# Shaping a nanobody around a glutamate on a DUF1902 protein

A glutamate sits on a strand of our target, a bacterial DUF1902 domain-containing protein, offering hydrogen bonds through both its backbone and its acidic side chain. Nearby, a helix presents a mix of greasy and charged residues. Our binder is a nanobody that reaches both surfaces. None of these designs has been made or tested, so every structure and outcome is a prediction.

Target sequence: MPARKTIHVKAIWDDEAKVWVAESDDVPGLITEANAWDRLMEKLRVLIPELLEANEILKQAGLPKQF

Starting nanobody: QVQLVESGGGLVQAGGSLRLSCAASGFTFSDYAMHWYRQAPGKEREWVAAIAQRSGYTHYADSVKGRFTISRDNAKNTVYLQMNSLKPEDTAVYYCNVLVILSSTDGTDYWGQGTQVTVSA

This is the structural model for those sequences.
Amino acid sequence: MPARKTIHVKAIWDDEAKVWVAESDDVPGLITEANAWDRLMEKLRVLIPELLEANEILKQAGLPKQF
Amino acid sequence: QVQLVESGGGLVQAGGSLRLSCAASGFTFSDYAMHWYRQAPGKEREWVAAIAQRSGYTHYADSVKGRFTISRDNAKNTVYLQMNSLKPEDTAVYYCNVLVILSSTDGTDYWGQGTQVTVSA
Repeated sequence: MPARKTIHVKAIWDDEAKVWVAESDDVPGLITEANAWDRLMEKLRVLIPELLEANEILKQAGLPKQF
Repeated sequence: QVQLVESGGGLVQAGGSLRLSCAASGFTFSDYAMHWYRQAPGKEREWVAAIAQRSGYTHYADSVKGRFTISRDNAKNTVYLQMNSLKPEDTAVYYCNVLVILSSTDGTDYWGQGTQVTVSA
């Protein structure tokens, strides 16, 4: 089965904690939160490549680090 | 400076339970999501579970859903993994992990030394 080429990230607002929470089934281990959308995006830009590398998914699929 | 120290591993029979702990220091614990990974002999490291900073949101690998529960206590700088209904295939060294964001463009992951979990048939 070919490796997935698209990374889907879900973001939801948690009204109790007052943060955006991001998670993805496509990036094992991705869960993070931030109190502003721009800060969430900044975290995701760093976290996604680092988590894919830590899980070695890109090496197994032979894909470049971007999709 | 960043230190992660896992404990709670051991030998247990299939169907049994263990609770792992990871004591963290050297960073602002509540600002970072925490992760558990495992590595079985001769296999690549695989992700097991993750927990958000403060909101309580969690995420699990399919192989452990319904059996493992990640939790954290931000006052104690500790993350936990409750492992129930253990199977021989859960045998591995379990590692605590944090990815610390150093700048808007840079991050570094830190690992503990691991704790051995052995599940006998």

Residues are numbered sequentially along each chain, without an antibody numbering scheme. The glutamate is the target's E33, and the nanobody's CDR2 loop lies against it, while CDR3 meets the helix around the target's L47. Mutations are always in the binder. Each variant is built from and compared with the working design, the best one so far.

## Y57N and H59Y

If Y57N and H59Y are introduced, binding is predicted to weaken. In the starting CDR2, Y57 rests against the target's D14 and V21, and H59 hydrogen-bonds to its D25. The variant cannot be placed reliably on the target, so its contacts are unknown. Either mutation could be responsible, and we keep neither.

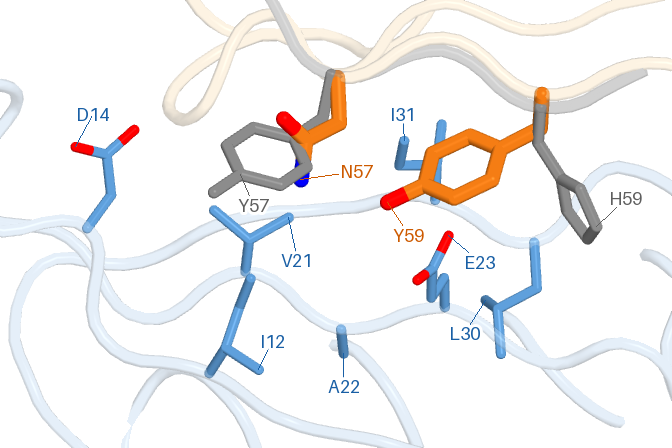
H59Y and Y57N overlaid on the earlier pose near the target's D14, V21 and I31, with old side chains gray, new ones orange and target residues blue. In every panel, a dashed line is a polar contact in that particular model; the text goes by what most predictions agree on, which may be fewer bonds.

## Q53E

Here we examine Q53E, which enhances predicted binding. The CDR2 glutamine hydrogen-bonds to the target's T32 and the backbone of E33. Glutamate, nearly identical in shape, keeps those bonds and adds a salt bridge to the target's K43. That bridge probably outweighs both the like charge of nearby E33 and a lost contact between the binder's A52 and the target's I31. Q53E enters the working design.

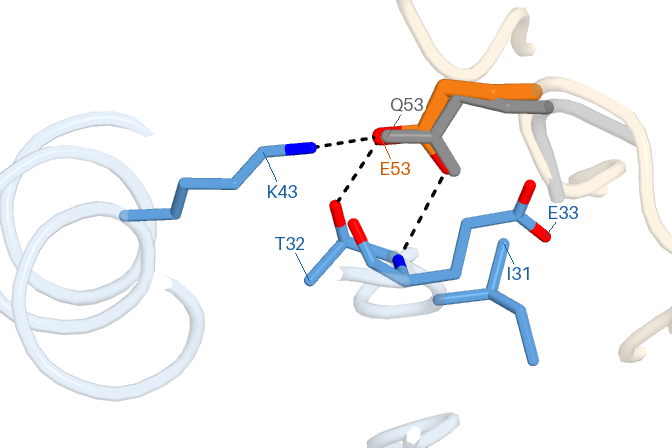
Q53E with the target's I31, T32, E33 and K43.

## A50G and E53D

A50G with E53D is expected to weaken the complex greatly, and no dependable pose emerges. Glycine removes the methyl that CDR2 sets against the target's G29. Aspartate keeps the charge at 53 but is a carbon shorter, perhaps too short to reach both T32 and K43 on the target. The effects cannot be separated, and both mutations are dropped.

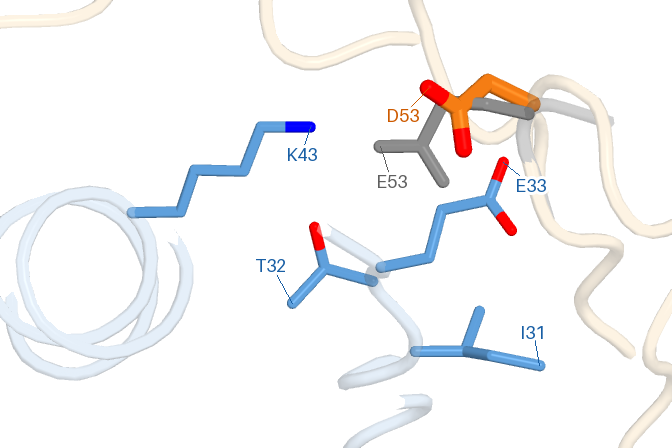
E53D beside the target's T32, E33 and K43.

## Y57T

If Y57T is introduced, modelled binding weakens. In the working design, the tyrosine covers the target's I12, D14, V21 and I31 and hydrogen-bonds to D14. The variant's pose is uncertain, but a short threonine seems unlikely to span that patch. Y57 stays.

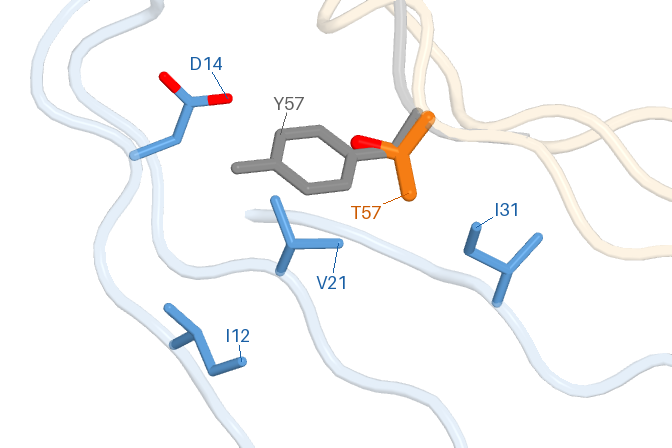
Y57T with the target's I12, D14, V21 and I31.

## S55Y

Next comes S55Y, and predicted binding improves greatly. This CDR2 serine bonds to the target's E33 through both backbone and side chain. Tyrosine keeps the backbone bond and lays its ring against the target's A17, V19 and E33. Nearby, the binder's A52 gains contact with I31 and E33, while its A33 leaves I31. Covering nonpolar surface appears to be worth more than the serine's side-chain bond, and we carry S55Y forward.

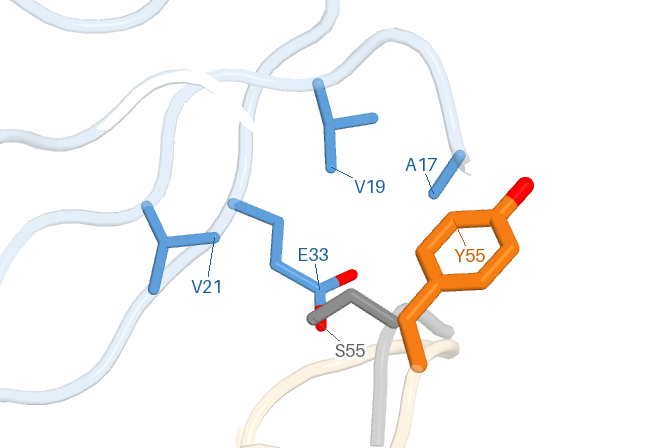
S55Y with the target's A17, V19, V21 and E33.

## L99I and D109P

The CDR3 pair L99I and D109P is expected to strengthen the complex. In the working design, L99 touches the target's L47 and E50, and isoleucine also reaches L51. D109 has no lasting contact, whereas proline grazes E50. The binder's H59 loses a hydrogen bond to the backbone of the target's L30. Closer packing, a stiffer loop or one less acid near E50 could each help. Both mutations are kept, with the credit undivided.

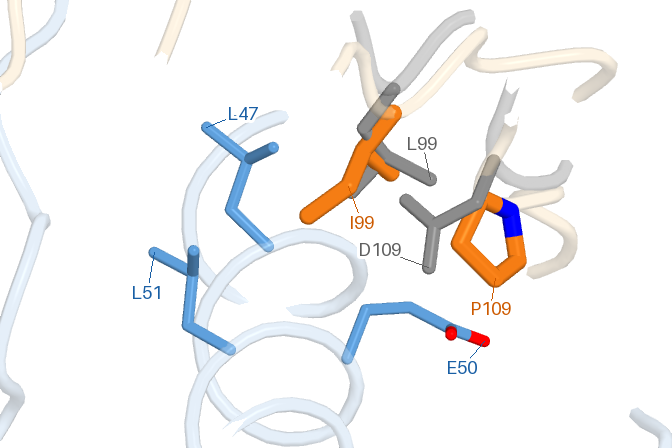
L99I and D109P with the target's L47, E50 and L51.

## A52R and E53S

If A52R and E53S go in, computed binding falls sharply, with no trustworthy pose. The small A52 tucks against the target's I31 and E33, where arginine may not fit. Serine at 53 also gives up the charge that pairs with the target's K43. Either could be costly, and the working design stands.

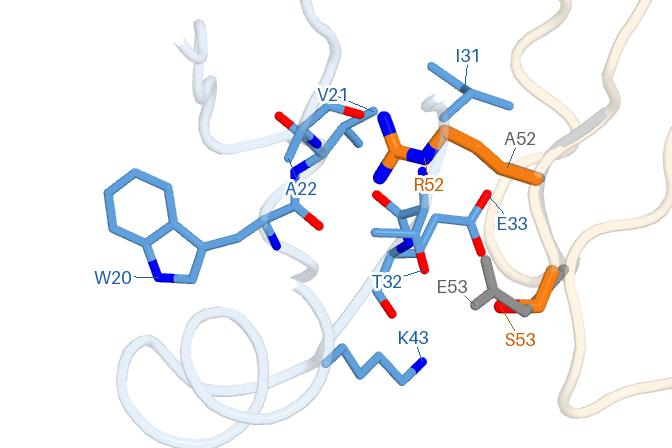
A52R and E53S overlaid on the earlier pose near the target's I31, T32, E33 and K43.

## E53Q and I99P

Here we examine E53Q with I99P, which greatly diminishes predicted binding and leaves the pose unresolved. Glutamine cannot form the salt bridge to the target's K43, though the starting design docks with glutamine here. Proline replaces the side chain lying on the target's L47, E50 and L51 and may distort CDR3. It is a plausible culprit but is not tested alone. We discard both.

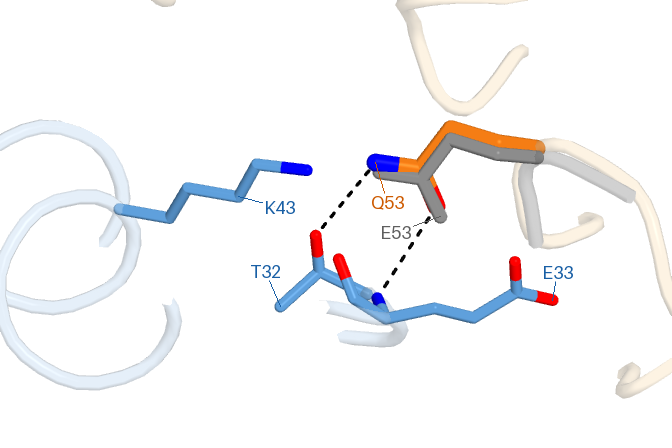
E53Q beside the target's T32, E33 and K43.

## Y55R

Y55R is expected to weaken the complex. Arginine forms salt bridges with the target's D14 and E16, keeps the backbone bond to E33 and still touches A17, but it loses V19. Some peripheral contacts also rearrange. Exposed salt bridges compete with water and apparently do not repay the loss of the ring's packing, so Y55 stays.

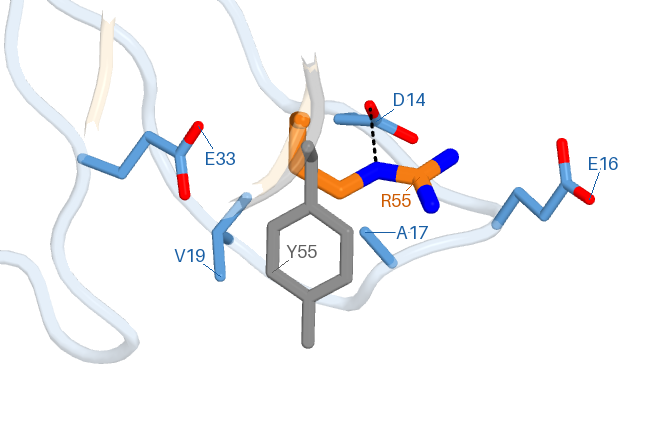
Y55R with the target's D14, E16, A17, V19 and E33.

## R54K

If R54K is introduced, predicted binding stays about the same. Both residues hydrogen-bond to the target's E33 through the CDR2 backbone, so the choice of side chain plausibly matters little. We retain R54.

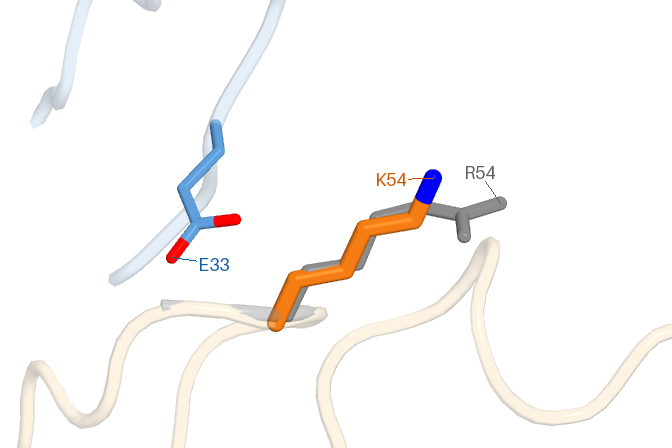
R54K beside the target's E33.

## E53I

Now we examine E53I alone, and modelled binding is diminished. Isoleucine makes no stable contact, forfeiting the hydrogen bonds to the target's T32 and E33 and the bridge to K43. The binder's R54 and Y55 also lose their backbone bonds to E33. R54 gains a salt bridge to it and Y57 now touches it, but that seems not to compensate. The glutamate, which we keep, appears to hold this part of the loop in place.

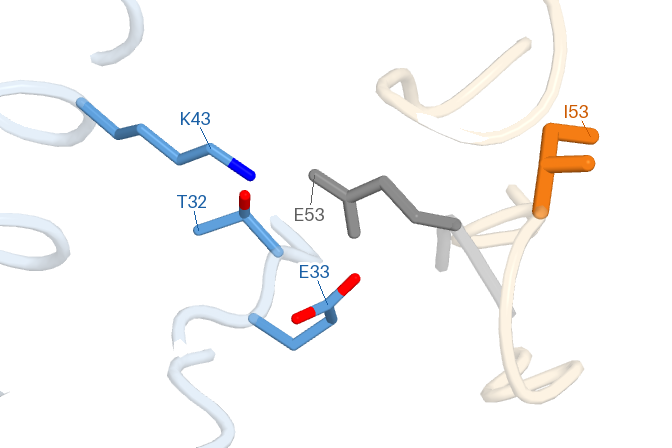
E53I with the target's T32, E33 and K43.

## H35E and I101F

H35E with I101F is expected to strengthen the complex. In CDR1, glutamate stays against the target's G29 but loses the histidine's hydrogen bond to that backbone. In CDR3, phenylalanine keeps the isoleucine's contacts with the target's K43, V46 and L47 and extends to R39.

Elsewhere, the binder's S104 meets the target's E42, and the binder's R45 trades contact with L58 for a bond to the backbone of A54. The binder's E44 shifts from the target's K59 toward the like-charged E56. This variant alone cannot say which mutation matters, and both join the working design.

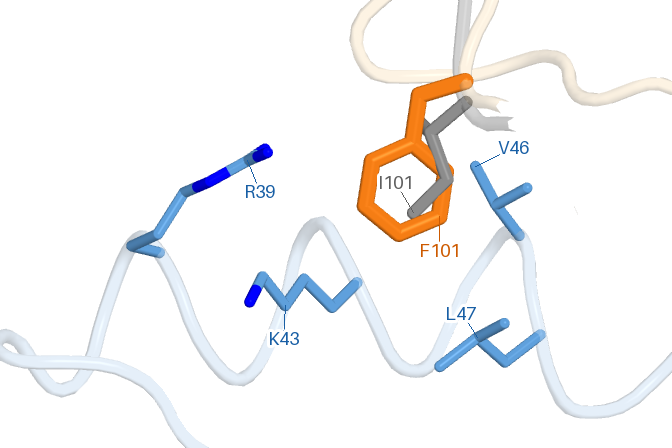
I101F with the target's R39, K43, V46 and L47.

## T58Q and I99Y

If T58Q and I99Y are introduced, predicted binding weakens greatly. CDR2 position 58 only brushes the target's I31 with either residue. Tyrosine at 99 meets the same L47, E50 and L51 as isoleucine, but the binder's Y37 loses the target's A54 and F101 loses R39. The bulky ring may be nudging the helix away, although T58Q could contribute. Neither is kept.

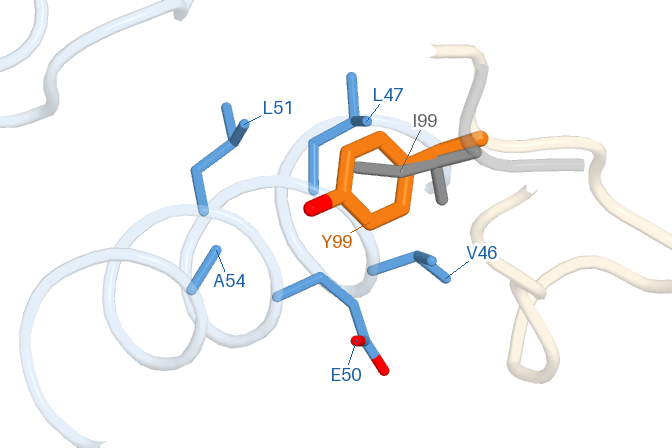
I99Y with the target's V46, L47, E50, L51 and A54.

## F101I

Here we examine the reversal F101I, which leaves computed binding essentially unaffected. Isoleucine gives up the target's R39 but still covers K43, V46 and L47. This suggests that the earlier gain owes more to H35E, for reasons its contacts do not reveal. F101 remains.

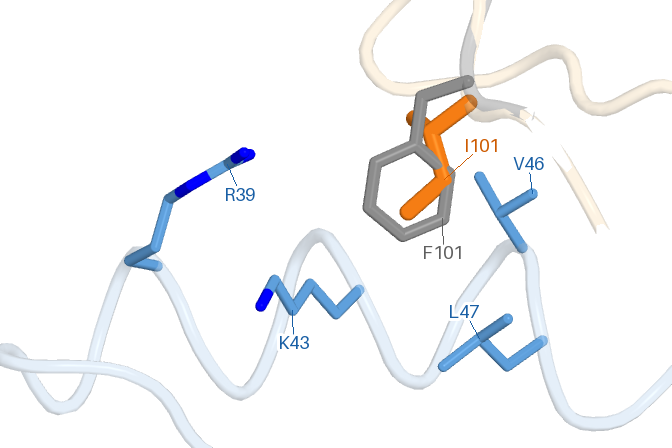
F101I with the target's R39, K43, V46 and L47.

## R54D and G107D

R54D with G107D is expected to weaken the complex severely, and the pose becomes unreliable. The binder's R54 bonds through its backbone to the target's E33, while G107 in CDR3 skims V46 and E50. Each mutation thus puts an acid near a target glutamate. Repulsion is a reasonable guess, as is the loss of glycine's flexibility. We drop both.

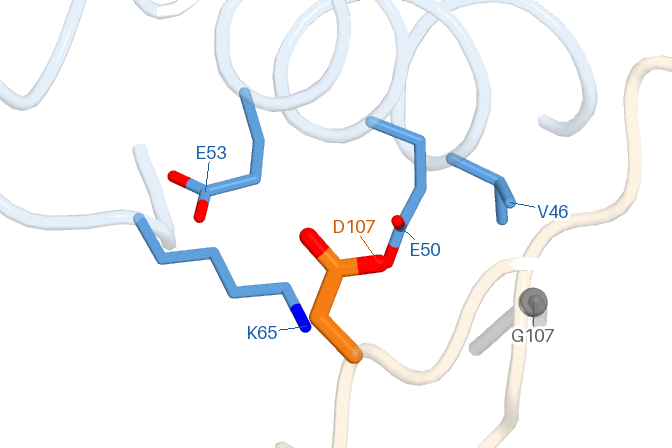
G107D overlaid on the earlier pose near the target's V46, E50, E53 and K65.

## E53L and S104T

If E53L and S104T are introduced, predicted binding drops steeply, with no convincing pose. Like isoleucine, leucine cannot replace the glutamate's polar links to the target's T32, E33 and K43. Threonine adds a methyl where the CDR3 serine meets the target's E42, at unknown cost. The working design is unchanged.

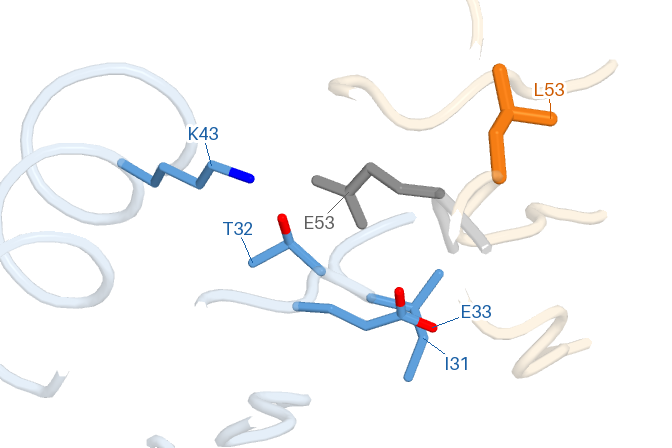
E53L overlaid on the earlier pose near the target's T32, E33 and K43.

## R54H

Here we examine R54H, and modelled binding is about the same. The backbone bond to the target's E33 survives, although the binder's S104 loses touch with the target's E42. Since histidine does as well as arginine, a full positive charge seems unnecessary here. We stay with R54.

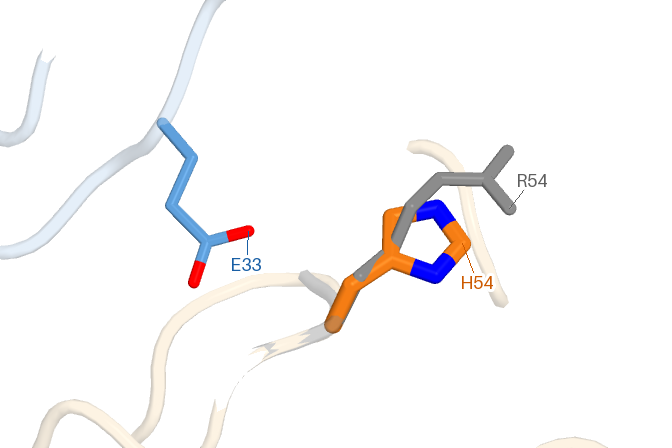
R54H beside the target's E33.

## T105S

T105S is expected to leave the complex much as it is. This CDR3 threonine only grazes the target's V46, and serine lightly touches the target's R45 and V46. Such a marginal position probably has little use for the methyl either way. T105 is retained.

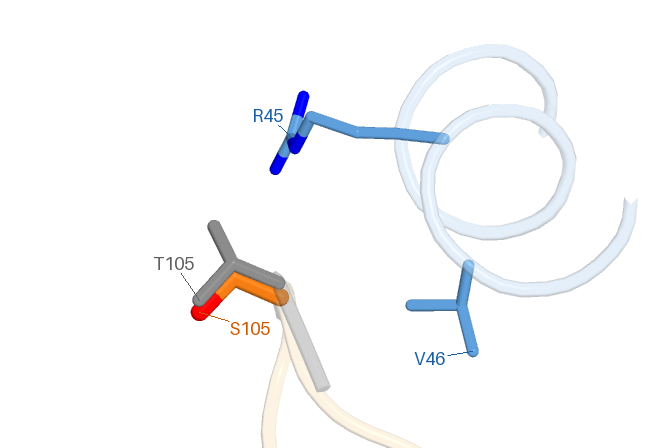
T105S with the target's R45 and V46.

## The final design

The best design overall carries H35E, Q53E, S55Y, L99I, I101F and D109P. It is predicted to bind far better than the starting nanobody, with a confidently modelled interface.

Final sequence: QVQLVESGGGLVQAGGSLRLSCAASGFTFSDYAMEWYRQAPGKEREWVAAIAERYGYTHYADSVKGRFTISRDNAKNTVYLQMNSLKPEDTAVYYCNVIVFLSSTDGTPYWGQGTQVTVSA

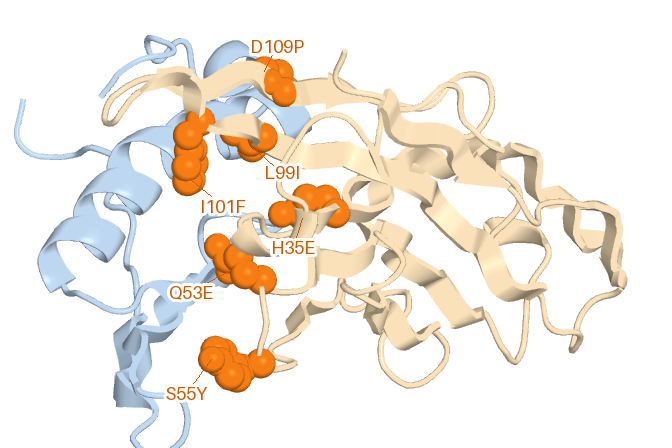
The final complex, with the target pale blue, the binder pale orange and side chains that differ from the start as orange spheres.

## What this target wants

The predictions favor a CDR2 closely fitted around the target's E33. Glutamate at binder position 53 links the target's T32, the E33 backbone and K43. Tyrosines at 55 and 57 cover the nonpolar patches around the target's V19 and V21. Position 54 works through its backbone and accepts arginine, lysine or histidine. The alanines at 50 and 52 sit against the target and look safest left alone.

On the helix, the predictions favor hydrophobic side chains from CDR3: isoleucine at 99, introduced together with proline at 109, and either phenylalanine or isoleucine at 101. The binder's framework widens the interface, with W47 on the target's P28 and G29, and Y37, R45 and W111 around its A54. Glutamate at binder position 35 also appears helpful, though the reason is unclear.

The single mutations argue against isoleucine at 53, arginine at 55 and threonine at 57. Proline or tyrosine at 99, arginine at 52 and aspartate at 53, 54 or 107 also look risky, but that evidence comes only from pairs. Added charge is no general remedy in these predictions: the salt bridge gained at 53 comes with the existing contacts intact, while those at 55 come at the cost of an aromatic ring.